Target: ferrous iron transport protein A from Neptunomonas.

Target sequence: MTLDSLARGQSRKIVDICGSGDFRQRLATLGILRGQVIQLSAVSPWGNPKVYQLGRQKICLRNEEAVCIQVADND

Starting nanobody (VHH), numbered sequentially along the chain: QLQLVESGGGLVQAGGSLRLSCTASGSTDDMGWFRQGPGKEREFVAYITRYGGRAYYADSVKGRFTISRDNAKNTLYLQMNSLKSEDTAVYYCAAQKITPYSLEDVWGKGTRVTVSS

A model of the two together, with the target as the first chain:
Amino acid sequence: MTLDSLARGQSRKIVDICGSGDFRQRLATLGILRGQVIQLSAVSPWGNPKVYQLGRQKICLRNEEAVCIQVADND
Amino acid sequence: QLQLVESGGGLVQAGGSLRLSCTASGSTDDMGWFRQGPGKEREFVAYITRYGGRAYYADSVKGRFTISRDNAKNTLYLQMNSLKSEDTAVYYCAAQKITPYSLEDVWGKGTRVTVSS
């Protein structure tokens, strides 16, 4: 499943990241890497962007970015 | 301390038009409109992105309302045409400040729109 489809409070392991090398490098700089557990923390009033929790770090991603991040179908 | 000030609300007959404005005290990222009708929960109306100006609408207003913004004036607009009684609500401007790590919402005090039949 893609990261943008998480429900509020739901946590999943990152299994793959698609897109250009530049995009993946920017995500890696933010700590978004395969094997990391990511949780939906907050949603903007109109659903985009969303805030995710990665360890103690909060990361704000647009849905257009989050759709490129594959997470495990179960926790 | 970003502040949002709405204007343009009022009483209008069904089928009429009204233009709402919202002026921000500084630069913003995305901006949008919500509304709250009598006895109802606050509902999404429309939002527009800062760059590219891509607009999104609730199904109930699509084709009748047009959202736009003037970034030089820090002003958001909502053109409301073919108004119906169910459009009666307090309309709230909202703006976001977005970083790679955070999302901050700011809300206006609202402007009342009453559509008489």
């Amino acid at each position: 499943m893609t990261l943008d489809s998480l429900a509020r409070g739901q946590s999943r392991k990152i299994v793959d990241i698609c897109g250009s090398g530049d995009f993946r490098q920017r995500l890696a700089t933010l700590g978004i890497l395969r094997g990391q557990v990511i949780q939906l923390s907050a949603v903007s009033p109109w659903g985009n962007p969303k805030v995710y929790q990665l360890g103690r770090q909060k990361i704000c991603l647009r849905n257009e970015e989050a759709v490129c991040i594959q997470v495990a179908d179960n926790d | 301390q970003l502040q949002l000030v709405e204007s343009g609300g009022g009483l209008v007959q069904a089928g009429g038009s009204l233009r709402l404005s919202c002026t921000a005290s500084g630069s913003t990222d995305d901006m949008g409109w919500f509304r709250q009708g009598p006895g109802k929960e606050r509902e999404f109306v429309a939002y527009i992105t800062r760059y590219g100006g891509r607009a999104y609408y609730a199904d109930s207003v699509k084709g009748r309302f047009t959202i736009s913004r003037d970034n030089a004036k820090n002003t958001l607009y909502l053109q409301m045409n073919s108004l119906k009684s169910e459009d009666t609500a307090v309309y709230y401007c909202a703006a976001q400040k977005i970083t790679p790590y955070s999302l901050e919402d700011v809300w206006g005090k609202g402007t009342r729109v009453t559509v008489s039949s």

All structures and outcomes below were predicted by computation, and none was measured in an assay.

## Mutant 1: Gln96 to Phe

On a quick pass, replacing binder Gln96 with Phe seemed to hurt predicted binding badly. The glutamine had rested against target Trp46, whereas the mutant could not be placed reliably on the target. The rigid ring may have been too bulky for this spot. The starting design remained the baseline.

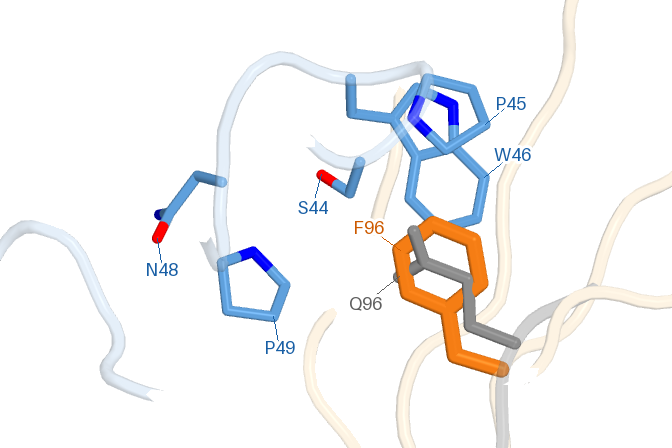
Binder Gln96 to Phe, with the old side chain gray, the new one orange, and target Ser44, Pro45, Trp46, Asn48 and Pro49 blue. These views use one predicted model apiece and draw its polar contacts as dashes; the text goes by what most predictions agree on, which may be fewer bonds.

## Mutant 2: Pro100 to Phe

Predicted binding after changing binder Pro100 to Phe was sharply reduced. The proline's backbone had hydrogen-bonded to that of target Cys60. No dependable complex emerged for the mutant, perhaps because a large ring hindered the close approach of the two chains.

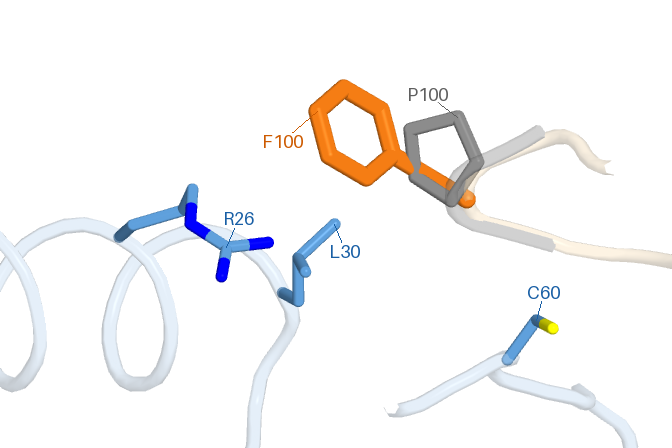
Binder Pro100 to Phe, near target Arg26, Leu30 and Cys60.

## Mutant 3: Leu103 to His

Modeled here was binder Leu103 to His, and it appeared to impair binding. Leucine had lain against target Ser44, Pro49 and Val51, a largely nonpolar patch. The more polar histidine may have suited it less well, though the mutant's placement was too uncertain to tell.

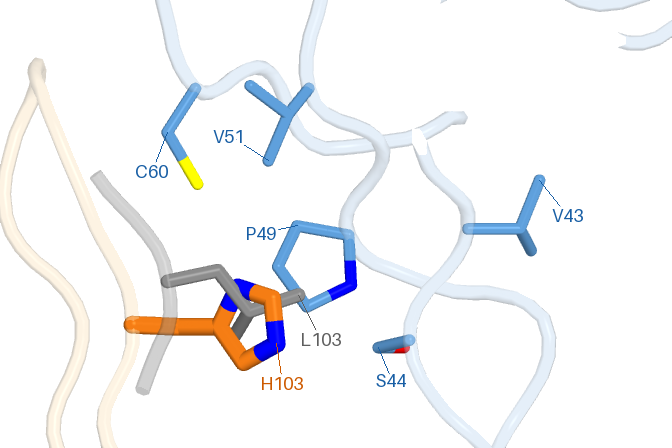
Binder Leu103 to His, with target Val43, Ser44, Pro49, Val51 and Cys60.

## Mutant 4: Ile98 to Leu

Computed affinity following binder Ile98 to Leu fell far below the baseline. Isoleucine had packed against target Pro49, and the mutant had no trustworthy binding geometry. The two side chains are isomers, so branching may have mattered, but the contacts did not explain so large a loss.

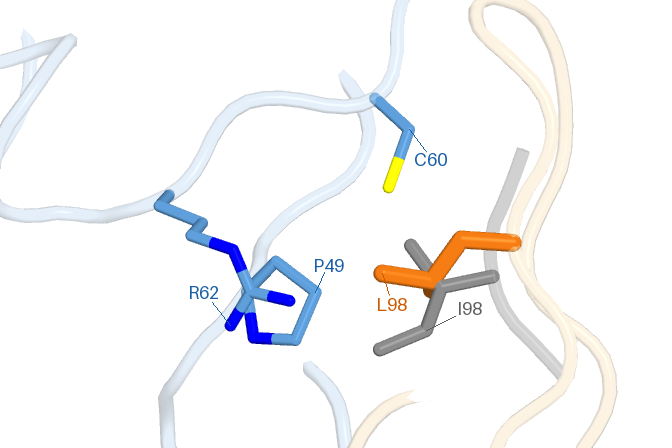
Binder Ile98 to Leu, beside target Pro49, Cys60 and Arg62.

## Mutant 5: Leu103 to Asn

Grafting Leu103 to Asn onto the baseline greatly loosened its predicted grip. No convincing arrangement took the place of leucine's packing against target Ser44, Pro49 and Val51. Together with the histidine result, this suggested that the patch needed more nonpolar surface than a short amide could offer.

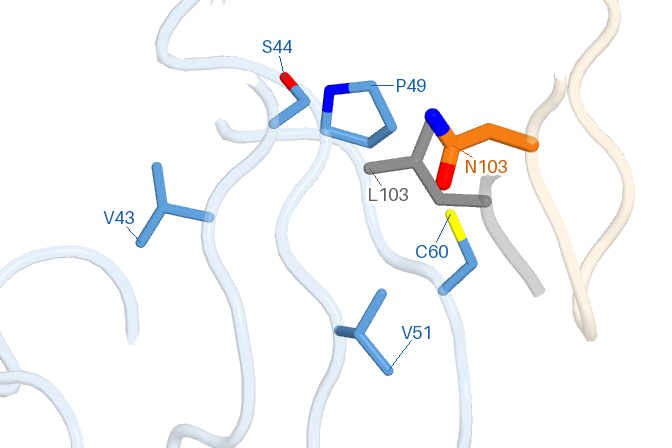
Binder Leu103 to Asn, with target Val43, Ser44, Pro49, Val51 and Cys60.

## Mutant 6: Ala94 to Met

At first look, binder Ala94 to Met seemed to help predicted binding. Alanine had reached only target Trp46, while methionine also reached target Pro45. Nearby, binder Gln96 gained a hydrogen bond to target Ser44. The longer, flexible side chain probably filled spare room against this target loop. The mutant became the baseline.

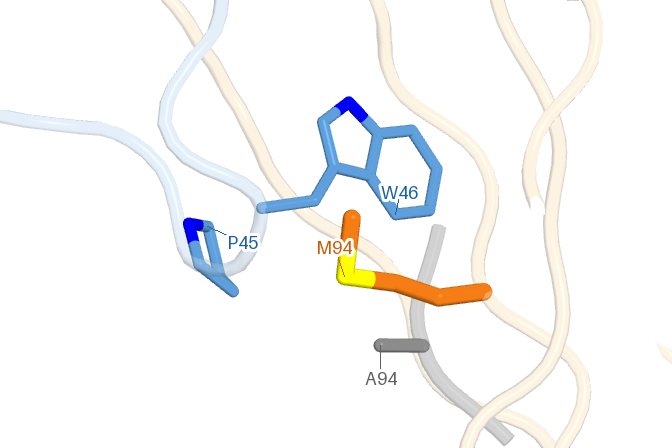
Binder Ala94 to Met, beside target Pro45 and Trp46.

## Mutant 7: Gln96 to Leu

Modeled binding after binder Gln96 to Leu was, tentatively, unchanged. Glutamine had touched target Trp46 and hydrogen-bonded to target Ser44 and the Asn48 backbone. Leucine simply packed against Ser44 and Trp46, and binder Tyr101 lost contact with target Ile59. Nonpolar packing may have offset the missing bonds. The baseline kept Gln96.

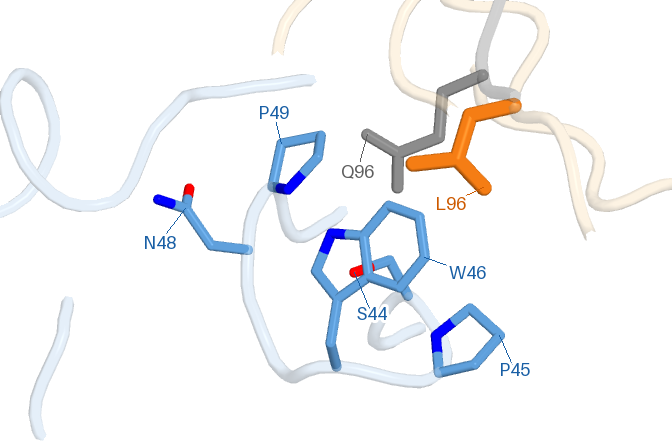
Binder Gln96 to Leu, with target Ser44, Pro45, Trp46, Asn48 and Pro49.

## Mutant 8: Thr99 to Asp

This model carried binder Thr99 to Asp, which appeared to weaken binding. Both side chains only grazed target Cys60, and binder Gln96 even gained a hydrogen bond to target Trp46, so the contacts did not account for the decline.

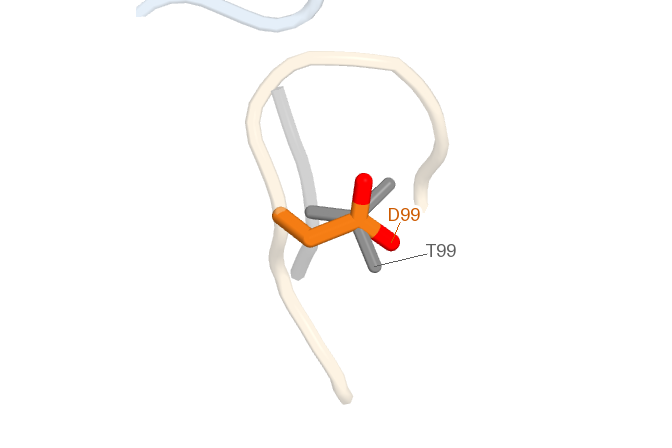
Binder Thr99 to Asp, with no target residue near enough to be drawn.

## Mutant 9: Gln96 to Phe and Tyr101 to Phe

Predicted affinity following binder Gln96 to Phe and Tyr101 to Phe dropped steeply. In the baseline, Gln96 had hydrogen-bonded to the target loop and Tyr101 had leaned on target Leu30, Gln57 and Ile59. The mutant's position was unresolved. Phe96 had already fared badly alone, so the cost of removing the tyrosine hydroxyl remained unknown.

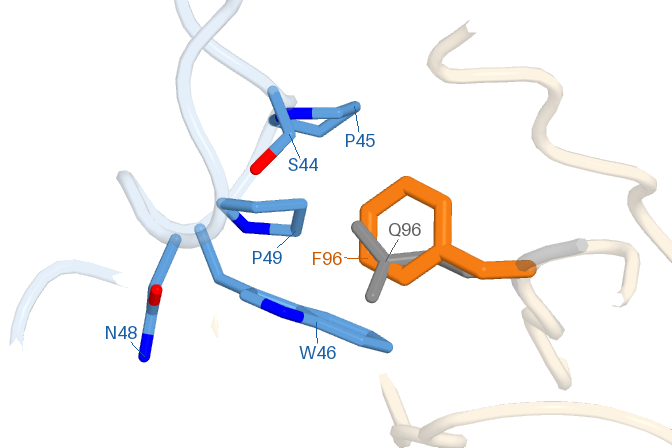
Binder Gln96 to Phe, laid onto the baseline pose near target Ser44, Trp46 and Asn48.

## Mutant 10: Asp30 to Phe and Met94 to Phe

Putting Asp30 to Phe and Met94 to Phe into the baseline severely weakened its modeled hold, leaving no reliable complex. Phenylalanine could not keep the aspartate's salt bridge to target Arg62, and a ring replacing methionine may have crowded target Pro45 and Trp46. Either could have been responsible.

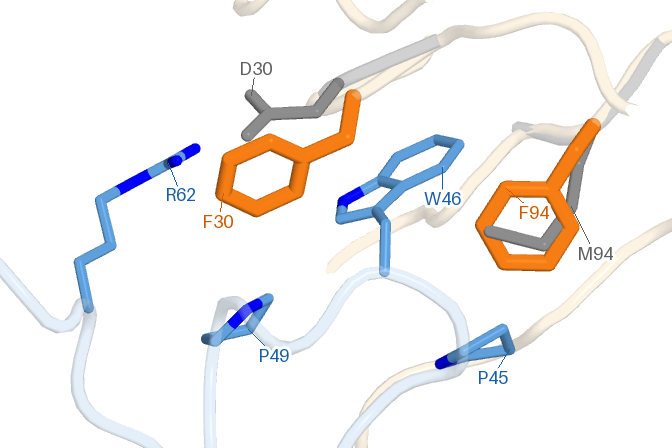
Binder Asp30 to Phe and Met94 to Phe, laid onto the baseline pose with target Pro45, Trp46, Pro49 and Arg62.

## Mutant 11: Tyr47 to Ile and Met94 to Ala

A quick pass on binder Tyr47 to Ile with Met94 to Ala suggested much poorer predicted binding. Tyrosine had contacted target Trp46 and hydrogen-bonded to target Asn48, while the new contacts could not be established. Restoring alanine undid an earlier gain, so isoleucine's share of the loss was unclear.

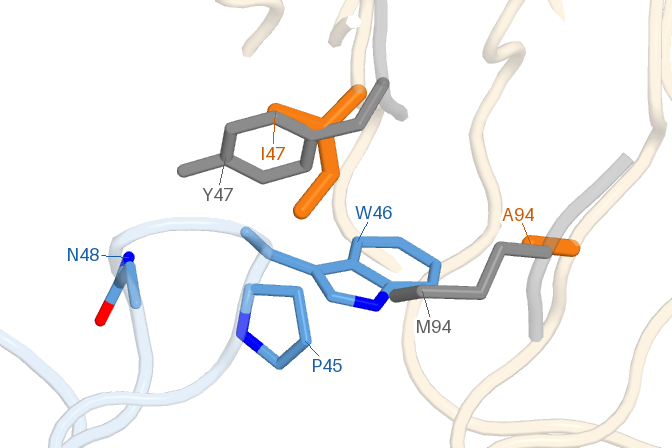
Binder Tyr47 to Ile and Met94 to Ala, near target Pro45, Trp46 and Asn48.

## Mutant 12: Asp30 to Trp and Pro100 to Phe

Expected binding after binder Asp30 to Trp and Pro100 to Phe was greatly reduced, with no credible placement. The pair removed the charge facing target Arg62 and added bulk at the backbone bond to target Cys60. Phe100 had been damaging alone, so this said little about Trp30.

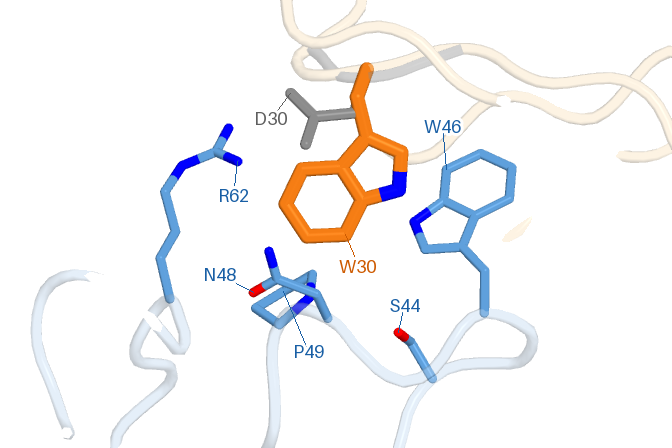
Binder Asp30 to Trp, laid onto the baseline pose near target Trp46, Pro49 and Arg62.

## Mutant 13: Tyr47 to Phe

The modeled replacement was binder Tyr47 to Phe, and it appeared to impair binding severely. It kept the ring that had met target Trp46 but removed the hydroxyl bonded to target Asn48, and the complex became uncertain. A ring this large may have needed that polar anchor to sit well here.

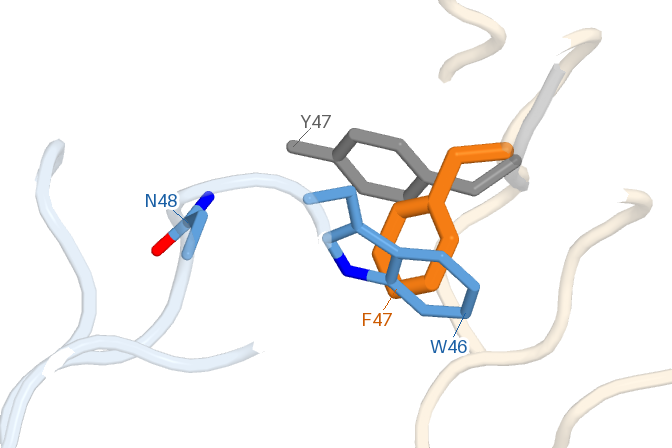
Binder Tyr47 to Phe, laid onto the baseline pose beside target Trp46 and Asn48.

## Mutant 14: Pro100 to Ser

Computed affinity following binder Pro100 to Ser stayed near the baseline. Serine preserved the backbone hydrogen bond with target Cys60 and touched target Leu30, while binder Gln96 gained a bond to target Trp46. The position apparently needed a small residue more than proline itself. Serine was not carried forward.

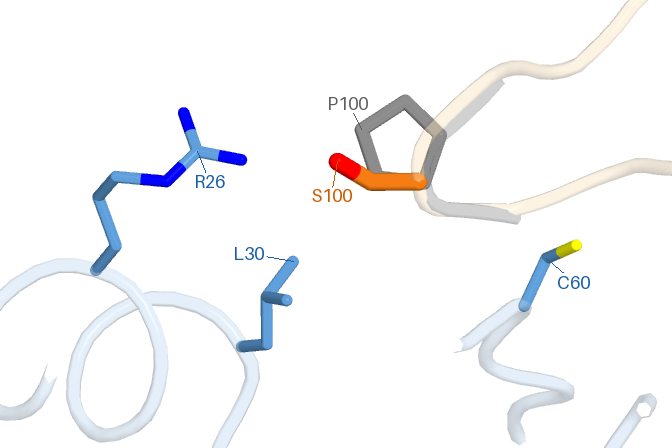
Binder Pro100 to Ser, near target Arg26, Leu30 and Cys60.

## Mutant 15: Tyr47 to His and Asp105 to Gln

Grafting Tyr47 to His and Asp105 to Gln onto the baseline loosened its predicted grip. Histidine still met target Trp46 but lacked the bond to target Asn48. Glutamine kept aspartate's contact with target Pro45 and added Ser44, while binder Trp107 lost its contact with Pro45. Either loss could have contributed.

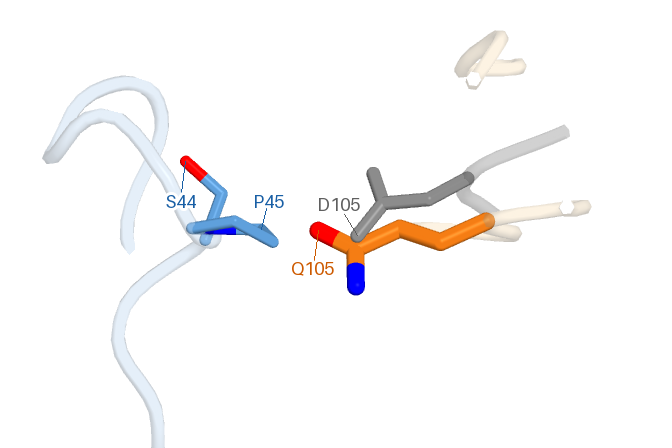
Binder Asp105 to Gln, beside target Ser44 and Pro45.

## Mutant 16: Leu103 to Tyr

On a quick pass, binder Leu103 to Tyr seemed to help predicted binding. Tyrosine retained leucine's contacts with target Ser44, Pro49 and Val51, extended to Val43 and Cys60, and hydrogen-bonded to the target backbone at Val43 and Ser44. Binder Gln96 also gained a bond to target Trp46. Unlike histidine or asparagine, tyrosine probably both covered the nonpolar patch and reached the backbone with its polar tip. It joined Met94 in the baseline.

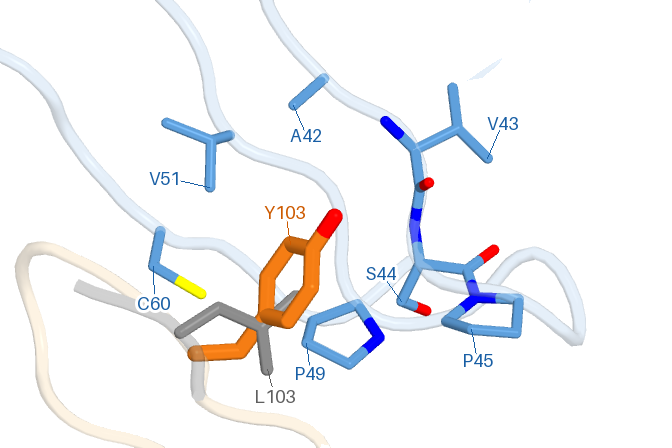
Binder Leu103 to Tyr, with target Val43, Ser44, Pro49, Val51 and Cys60.

## Mutant 17: Tyr47 to Ala and Gln96 to Leu

Predicted binding after binder Tyr47 to Ala and Gln96 to Leu was improved. Alanine still touched target Trp46 but gave up the bond to Asn48. Leucine lost glutamine's bonds to target Ser44, Trp46 and Asn48, and only brushed that loop. Binder Met94 lost its contacts with target Pro45 and Trp46, as did binder Tyr103 with target Pro49.

In exchange, binder Asp30 and Tyr56 packed against target Trp46, with Asp30 also hydrogen-bonding to it. The smaller alanine may have let the tryptophan settle differently, but it was never tried alone, so the gain belonged to the pair. Both were kept.

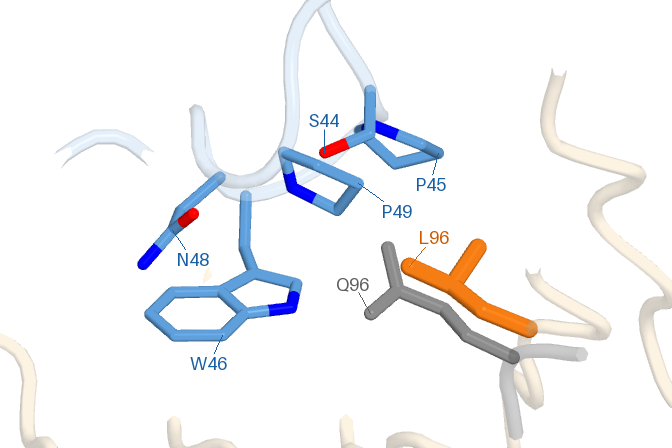
Binder Gln96 to Leu, with target Ser44, Pro45, Trp46, Asn48 and Pro49.

## Best design and what the predictions favored

Mutant 17 was the best overall and ranked far above the start in predicted binding. It carried Tyr47 to Ala, Ala94 to Met, Gln96 to Leu and Leu103 to Tyr.

Final sequence: QLQLVESGGGLVQAGGSLRLSCTASGSTDDMGWFRQGPGKEREFVAAITRYGGRAYYADSVKGRFTISRDNAKNTLYLQMNSLKSEDTAVYYCMALKITPYSYEDVWGKGTRVTVSS

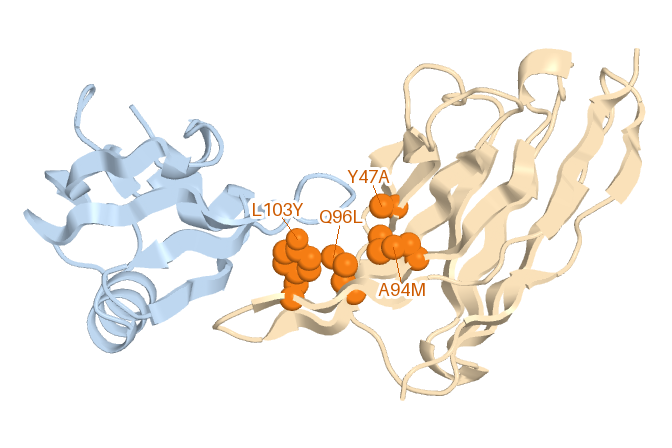
The whole final complex, with the target pale blue, the binder pale orange and side chains differing from the start as orange spheres.

The predictions favored a largely aromatic, nonpolar cradle for target Pro45 and Trp46. Binder Asp30, Phe34, Phe44, Ala47 and Tyr56 surrounded the tryptophan, while binder Phe34, Asp105 and Trp107 met the proline. Acidic Asp30 also paired with target Arg62. Flexible methionine was preferred to alanine at binder position 94, although its direct contacts did not persist. Binder position 47 did well as tyrosine, or as alanine alongside Leu96.

Further along the binder, they favored isoleucine at 98 against target Pro49, a small residue at 100 for the backbone bond to target Cys60, and tyrosine at 103 to cover target Val43, Ser44 and Val51 and bond to the Val43 backbone. Binder Tyr101 added contact with target Leu30.

They argued against phenylalanine at binder positions 47, 96 and 100, leucine at 98, aspartate at 99, and histidine or asparagine at 103. Aromatic replacements at 30 and 94 also fared poorly, but were seen only in double mutants.